# Fitting a minibinder to proteinase inhibitor I13

The target is proteinase inhibitor I13 from the plant group Pentapetalae, possibly one domain of a larger protein. Its site spans strands and loops, with hydrophobic side chains beside charged ones.

Target sequence: MLRTYEYVGKSSWPELVGVAGDSAVATIEKENPSVDAAIIKPGDSYLTAIFCDRVLVFVDSNGIVESVPTVG

Starting binder, 82 residues: SELSFEELLKLFKIYAEKNKVKMTRKEARRILRFLYNKGFVRTEEDAERLARAIAEANKGEAIQFIAIDENGEIIAFYIVRQ

This is the structural model for those sequences.
């Protein structure tokens, strides 16, 4: 059984719901320099494992953040 | 012919984009480093197959398994066709 990571820094951005995806990514990476972010549009594929330095930013068809970006 | 890790990483990111596989830069580097070190990705064709396999897993045509140790390093990565 593998141990889970301990997250470094801010790990959740509830305030970014409703923000344009590109702006959300910039904010996330500025506020936590230890992570990087990727925008996930409807129909995109992504790795399903949990990573301590990744933030997936799920956007709607208009590119607007539709769920709380969270480290994982 | 074999390519360098950095050349393969560039190609992998291109093929991932073509298959609508979205990854952060750190994530892409971490996965490719693991598979490259194990000898599973040596050529451009290998990089393309990896990107396609990830996309197939997300469509339910394969199962993706990734194991990570306490330091955040990948110790296993499998994509198994159903």

All structures and binding outcomes here come from computation, not experiment. Each mutant is compared with the parent, the best design so far. Substitutions are always in the binder, and target residues are marked as such.

## The binder's loops and strand

What happens on changing lysine 20 to glycine and isoleucine 68 to leucine? Predicted affinity decreases. Loop residue 20 keeps its backbone hydrogen bond to target Ser45, and strand residue 68 still meets target Phe51. The cost may be indirect, as Glu27 loses packing against target Arg54, and Phe77 against target Leu47.

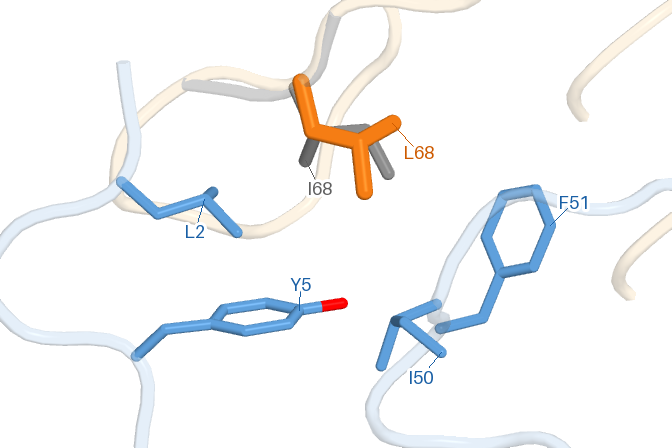
Isoleucine 68 (gray, old) to leucine (orange, new), with target Leu2, Tyr5, Ile50 and Phe51 in blue. Only one of the repeated predictions is pictured each time, with dashes for its possible hydrogen bonds; some don't hold up in repeat predictions, and the text doesn't count them.

How do lysine 20 to asparagine, arginine 25 to asparagine and glutamate 70 to tryptophan fare? The modelled interaction gets weaker. Trp70 reaches from a loop to target Met1 and Leu2, but positions 24 and 25 lose their hydrogen bonds to target Asp36, which may outweigh the new packing.

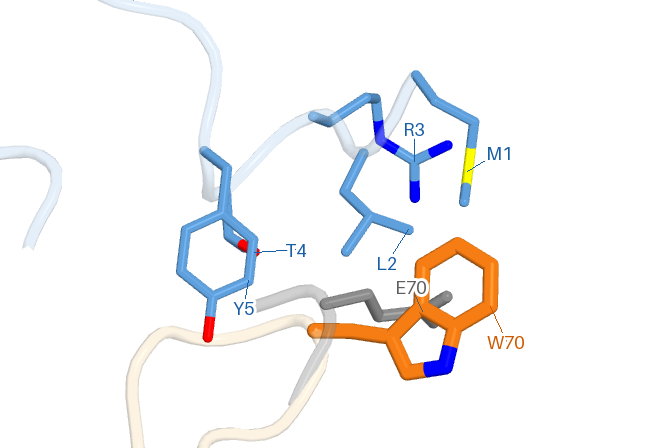
Glutamate 70 to tryptophan, with target Met1 through Tyr5.

What about lysine 22 to phenylalanine with glutamate 27 to asparagine? Predicted affinity falls sharply, and the binder cannot be placed reliably. In the parent, Lys22 lies against target Ile40 and Asp44, while Glu27 forms a salt bridge with target Arg54. Both replacements remove a charge that complements the target.

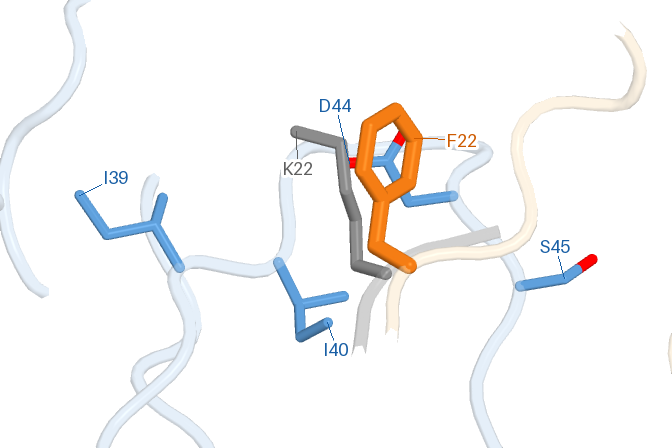
Lysine 22 to phenylalanine, with target Ile40, Asp44 and Ser45.

What follows from leucine 8 to alanine and glutamine 64 to proline? The pair is predicted to be harmless, and the parent stays. Position 8 lies outside the interface. Pro64 gives up the strand's glutamine contacts with target Leu47 and Thr48, perhaps offset by a new hydrogen bond from Asn58 to target Ser45.

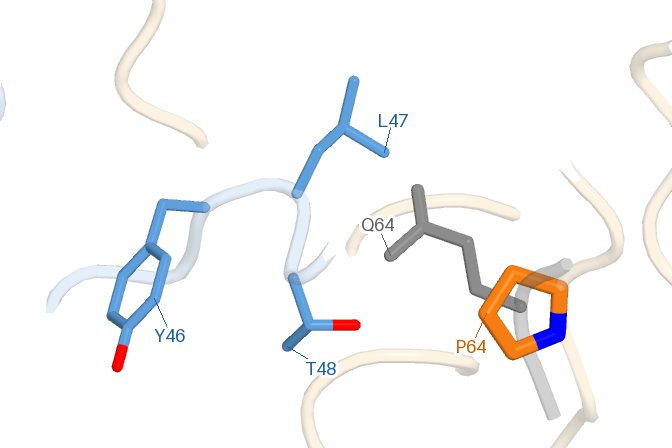
Glutamine 64 to proline, with target Tyr46, Leu47 and Thr48.

## The polar edges of the site

How does lysine 26 to arginine combine with glutamine 64 to threonine? This mutant is inferior by the score. Arg26, in the second helix, adds a hydrogen bond to the backbone of target Pro33 but leaves target Asp53. The shorter Thr64 loses target Leu47 and Thr48. Neither substitution can be blamed alone.

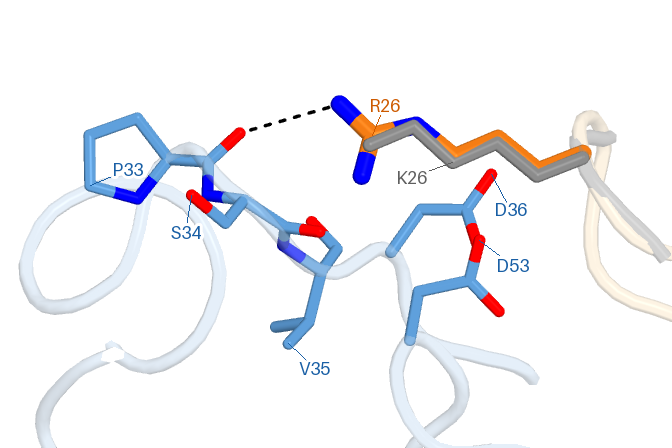
Lysine 26 to arginine, with target Pro33 through Asp36 and Asp53.

What do leucine 11 to alanine and alanine 55 to arginine do? They are expected to enhance affinity, and both carry forward. Position 11 has no stable target contact. In the third helix, Ala55 only grazes target Ser45, whereas the long Arg55 hydrogen-bonds to it and to the backbone of target Gly43. That reach may help, though it is not tested separately.

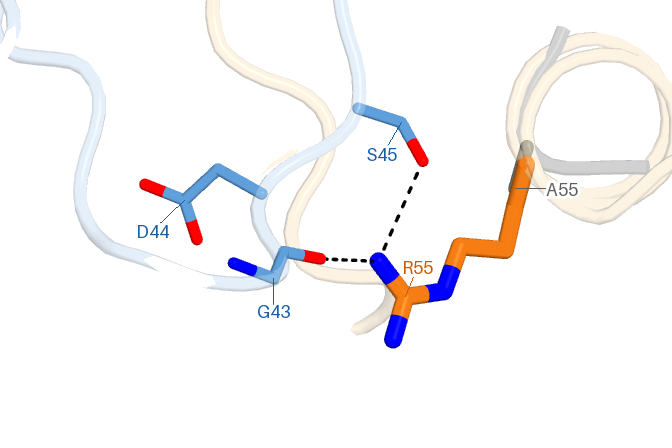
Alanine 55 to arginine, with target Gly43, Asp44 and Ser45.

How does this parent respond to lysine 20 to arginine and valine 21 to tyrosine? Predicted affinity decreases. Arg20 gains a salt bridge with target Asp44, and Tyr21 covers target Ser45 through Leu47. However, Ile54 loses target Leu47, so the bulkier loop may disturb existing packing.

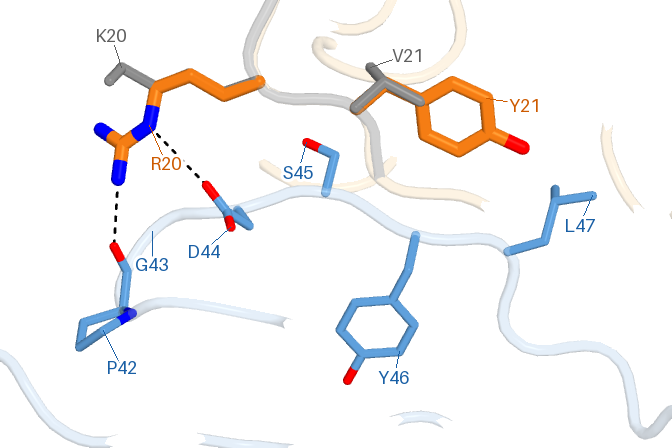
Lysine 20 to arginine and valine 21 to tyrosine, with target Pro42 through Leu47.

What about lysine 20 to glycine, lysine 22 to isoleucine and arginine 25 to glutamate? The combination is predicted to be harmful. Ile22 cannot keep the parent's salt bridge with target Asp44. Although Lys26 gains one with target Asp36, positions 24 and 25 lose their hydrogen bonds to that residue, as in the other mutant replacing Arg25.

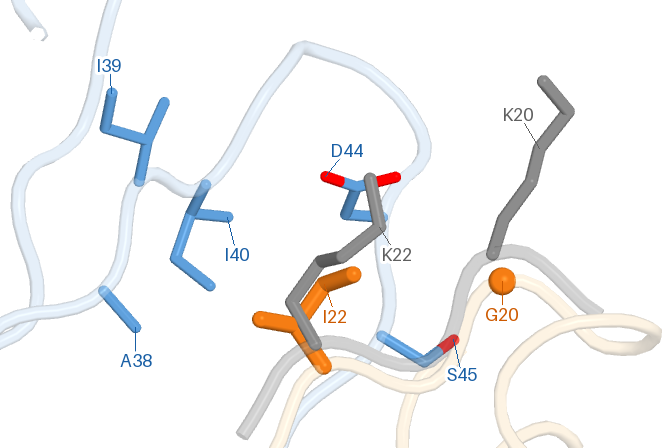
Lysine 22 to isoleucine and lysine 20 to glycine, with target Ile40, Asp44 and Ser45.

## Around target Leu47 and Phe51

What comes of lysine 26 to arginine, isoleucine 31 to valine and isoleucine 68 to leucine? The modelled interaction gets stronger, making this the parent. Arg26 bonds to the backbone of target Pro33 as well as Ser34, the smaller Val31 draws back from target Leu47, and Leu68 retains target Phe51. Arg26 and Leu68 both appear in earlier, inferior mutants, so their context seems to matter.

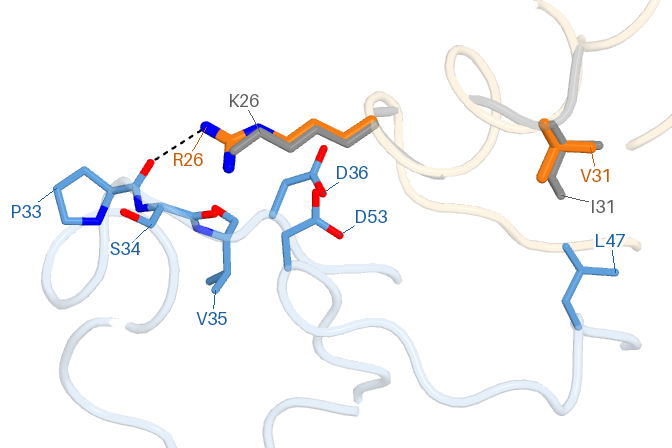
Lysine 26 to arginine and isoleucine 31 to valine, with target Pro33 through Asp36 and Leu47.

How do isoleucine 54 to leucine and aspartate 69 to glycine compare with the parent? They are expected to reduce affinity. Leu54 still touches target Leu47, and the Gly69 backbone bonds to target Arg3. The cost may lie nearby, where Asn58 loses its bond to target Tyr46 and Phe77 leaves target Leu47.

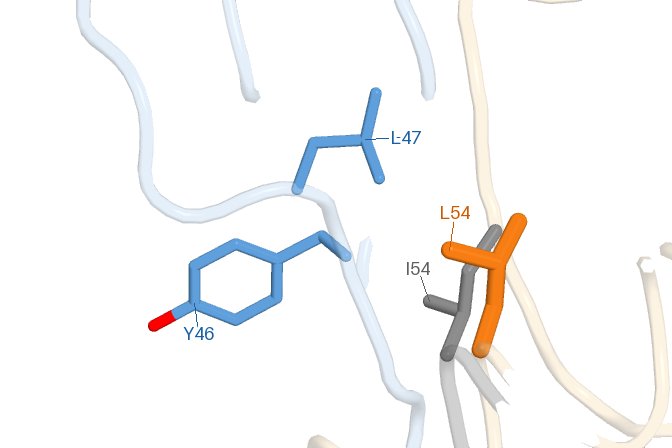
Isoleucine 54 to leucine, with target Tyr46 and Leu47.

## The charged face of the second helix

What happens with arginine 26 to glutamate and arginine 30 to glutamine? Predicted affinity drops steeply, leaving no dependable binding geometry. Glu26 would put negative charge beside target Asp36, and neutral Gln30 cannot form the parent's salt bridge with target Asp53.

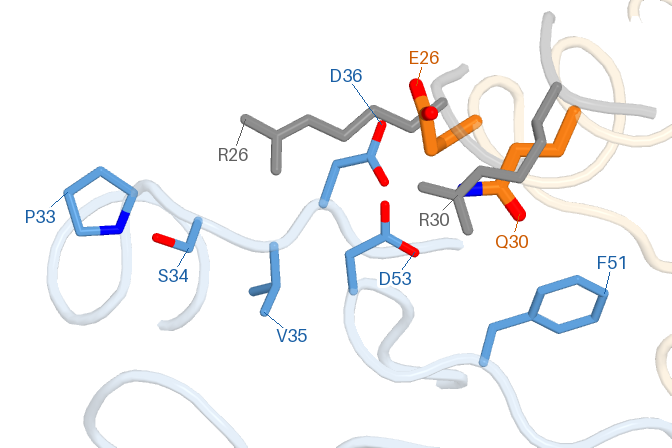
Arginine 26 to glutamate and arginine 30 to glutamine, overlaid on the parent's pose, with target Asp36 and Asp53.

And glutamate 27 to lysine with aspartate 69 to leucine? The mutant is far inferior by the score, and its placement is uncertain. Asp69 only brushes target Tyr5, so the likelier cause is the positive charge that would now face target Arg54.

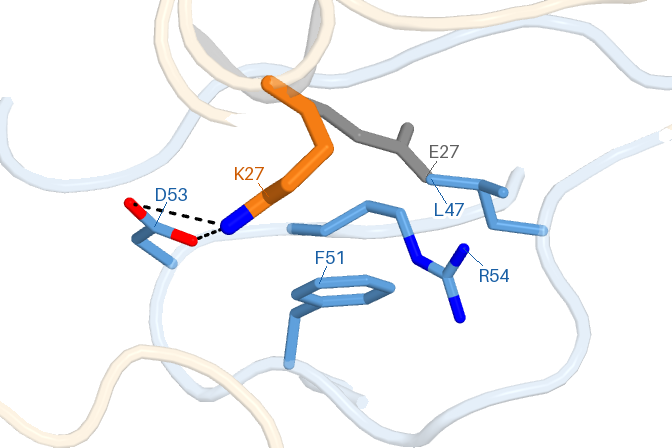
Glutamate 27 to lysine, with target Leu47, Phe51, Asp53 and Arg54.

How do glutamate 27 to tryptophan and isoleucine 66 to tyrosine fare? They are predicted to be very harmful, with no trustworthy model of the complex. Tryptophan removes the salt bridge, and both large rings could crowd target Leu47, which the original side chains touch.

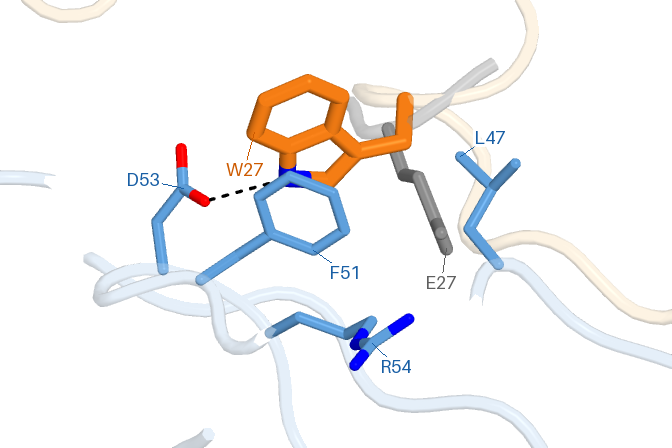
Glutamate 27 to tryptophan, with target Leu47, Phe51 and Arg54.

What about glutamate 27 to methionine and glutamine 64 to methionine? Predicted affinity decreases. Both methionines rest on target Leu47, but the salt bridge to target Arg54 and the hydrogen bond to target Thr48 disappear. Hydrophobic contact apparently does not replace this polar pairing.

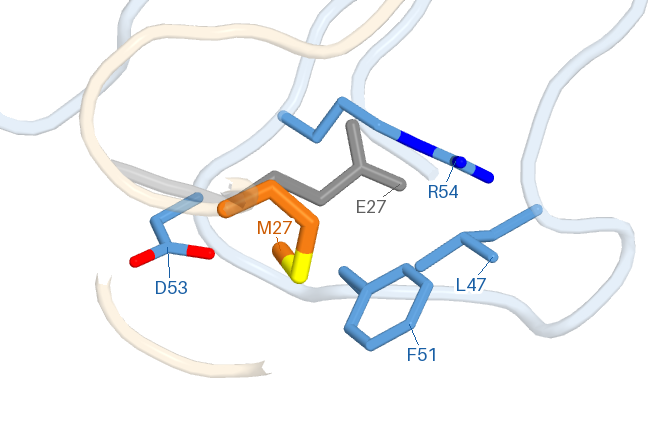
Glutamate 27 to methionine, with target Leu47, Phe51 and Arg54.

## The loop contacts and their surroundings

What results from lysine 20 to glycine, glutamine 64 to proline and isoleucine 74 to proline? The modelled interaction gets much weaker. Gly20 keeps its backbone bond, but Pro64 loses its bond to target Thr48, Pro74 leaves target Phe51, and Arg55 loses its hydrogen bonds to the target. Since Pro64 is tolerated in an earlier mutant, Pro74 or the combination may distort the backbone.

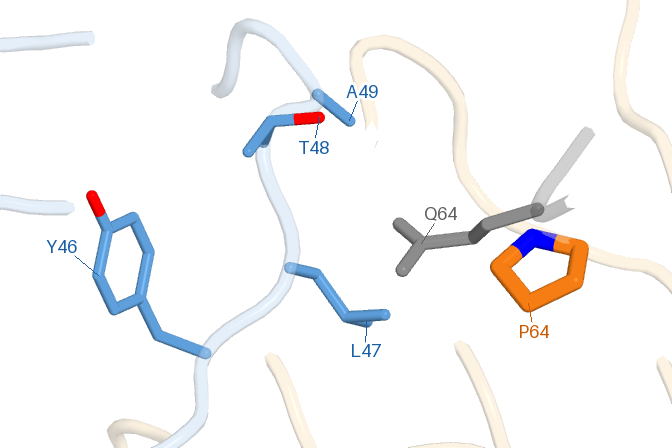
Glutamine 64 to proline, with target Tyr46 through Ala49.

How does the loop take lysine 22 to tyrosine and threonine 24 to tyrosine? They are expected to reduce affinity greatly, and the binder's position is unresolved. The parent's small Thr24 hydrogen-bonds to target Asp36 and nestles against target Ala37 and Ala38, where a ring probably cannot fit.

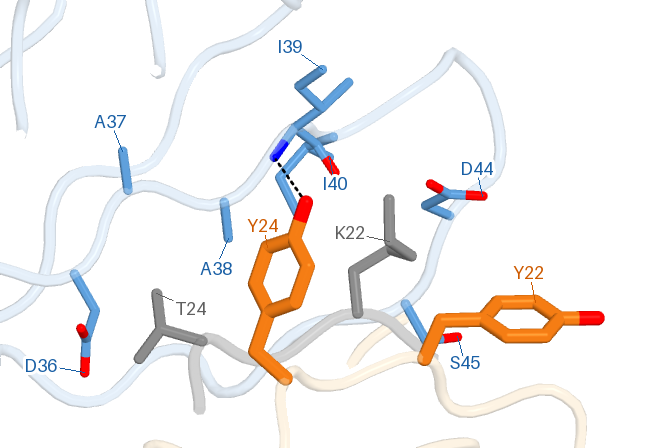
Threonine 24 to tyrosine and lysine 22 to tyrosine, with target Asp36 through Ile40 and Asp44.

What of threonine 24 to arginine, glutamine 64 to tyrosine and aspartate 69 to leucine? Predicted affinity decreases markedly, and no reliable arrangement emerges. Arginine might suit the charge of target Asp36 yet be too large for threonine's place, although the other substitutions could contribute.

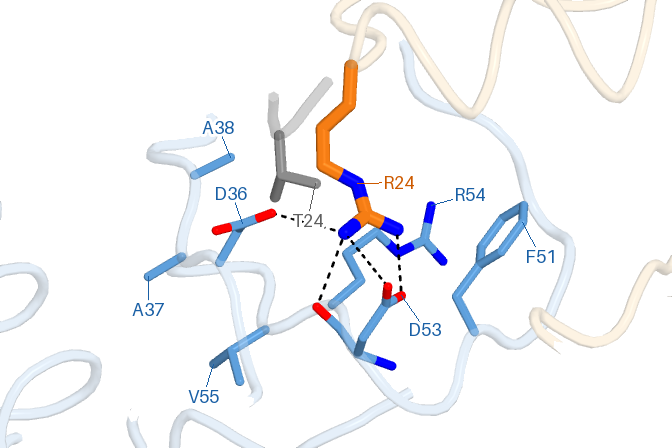
Threonine 24 to arginine, with target Asp36, Ala37, Ala38 and Arg54.

What do lysine 20 to glycine and alanine 28 to methionine do? They are predicted to be helpful, and both are kept. Gly20 preserves the backbone bond to target Ser45, Met28 in the second helix makes no lasting target contact, and Arg55 loses its bonds to target Gly43 and Ser45. The contacts do not explain the gain.

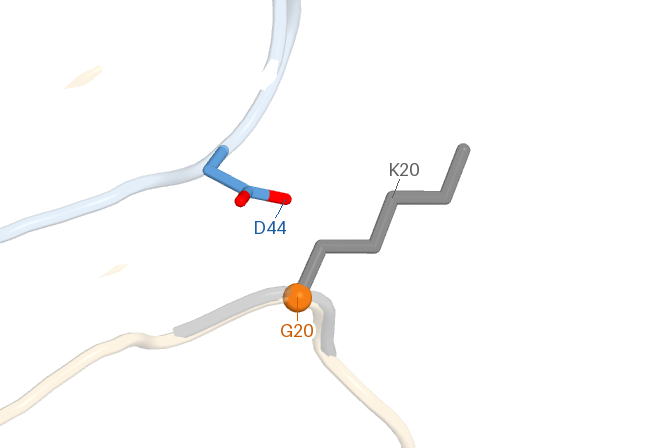
Lysine 20 to glycine, with target Asp44.

How about aspartate 46 to glutamate and lysine 59 to arginine? Predicted affinity is essentially unchanged, and the parent stays. Both third-helix substitutions conserve charge, and neither position engages the target before or after.

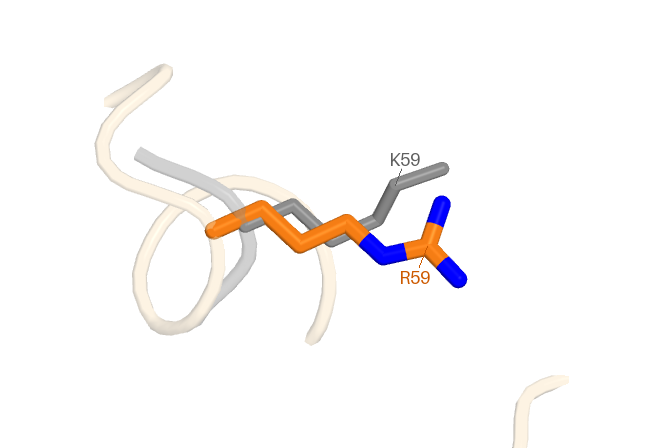
Lysine 59 to arginine, with no target residue near enough to draw.

## What this target wants

The best design is the mutant that adds Gly20 and Met28 to the inherited Ala11, Arg26, Val31, Arg55 and Leu68. It is far superior to the start by the score, and its interface is modelled with confidence.

Final sequence: SELSFEELLKAFKIYAEKNGVKMTRREMRRVLRFLYNKGFVRTEEDAERLARAIREANKGEAIQFIALDENGEIIAFYIVRQ

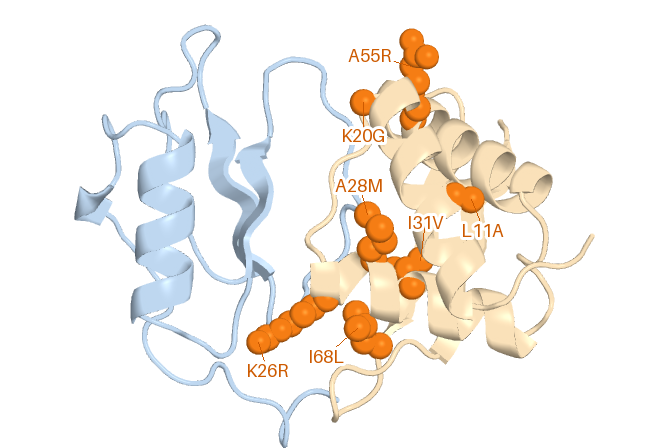
The final complex, with the target pale blue, the binder pale orange and side chains that differ from the start as orange spheres.

The predictions favor hydrophobic side chains around target Leu47, supplied by Met23, Ile54, Ile66 and Phe77, with Leu68 against target Phe51. Beside this patch they favor complementary charges: Glu27 for target Arg54, Arg30 for target Asp53, and Lys22 for target Asp44.

Near target Asp36, the models prefer a small hydrogen-bonding Thr24, followed by Arg25 and a long, basic residue at 26. Positions 20 and 22 hold target Ser45 through their backbones, so position 20 can do without a side chain. The amides of Asn58 and Gln64 add bonds to the same target loop, though Gln64 can be dispensable.

The predictions argue against bulk at 24, removing or reversing the second helix's charges, paired prolines at 64 and 74, and new contacts that displace existing ones. Because every mutant combines substitutions, these preferences remain inferences about individual positions.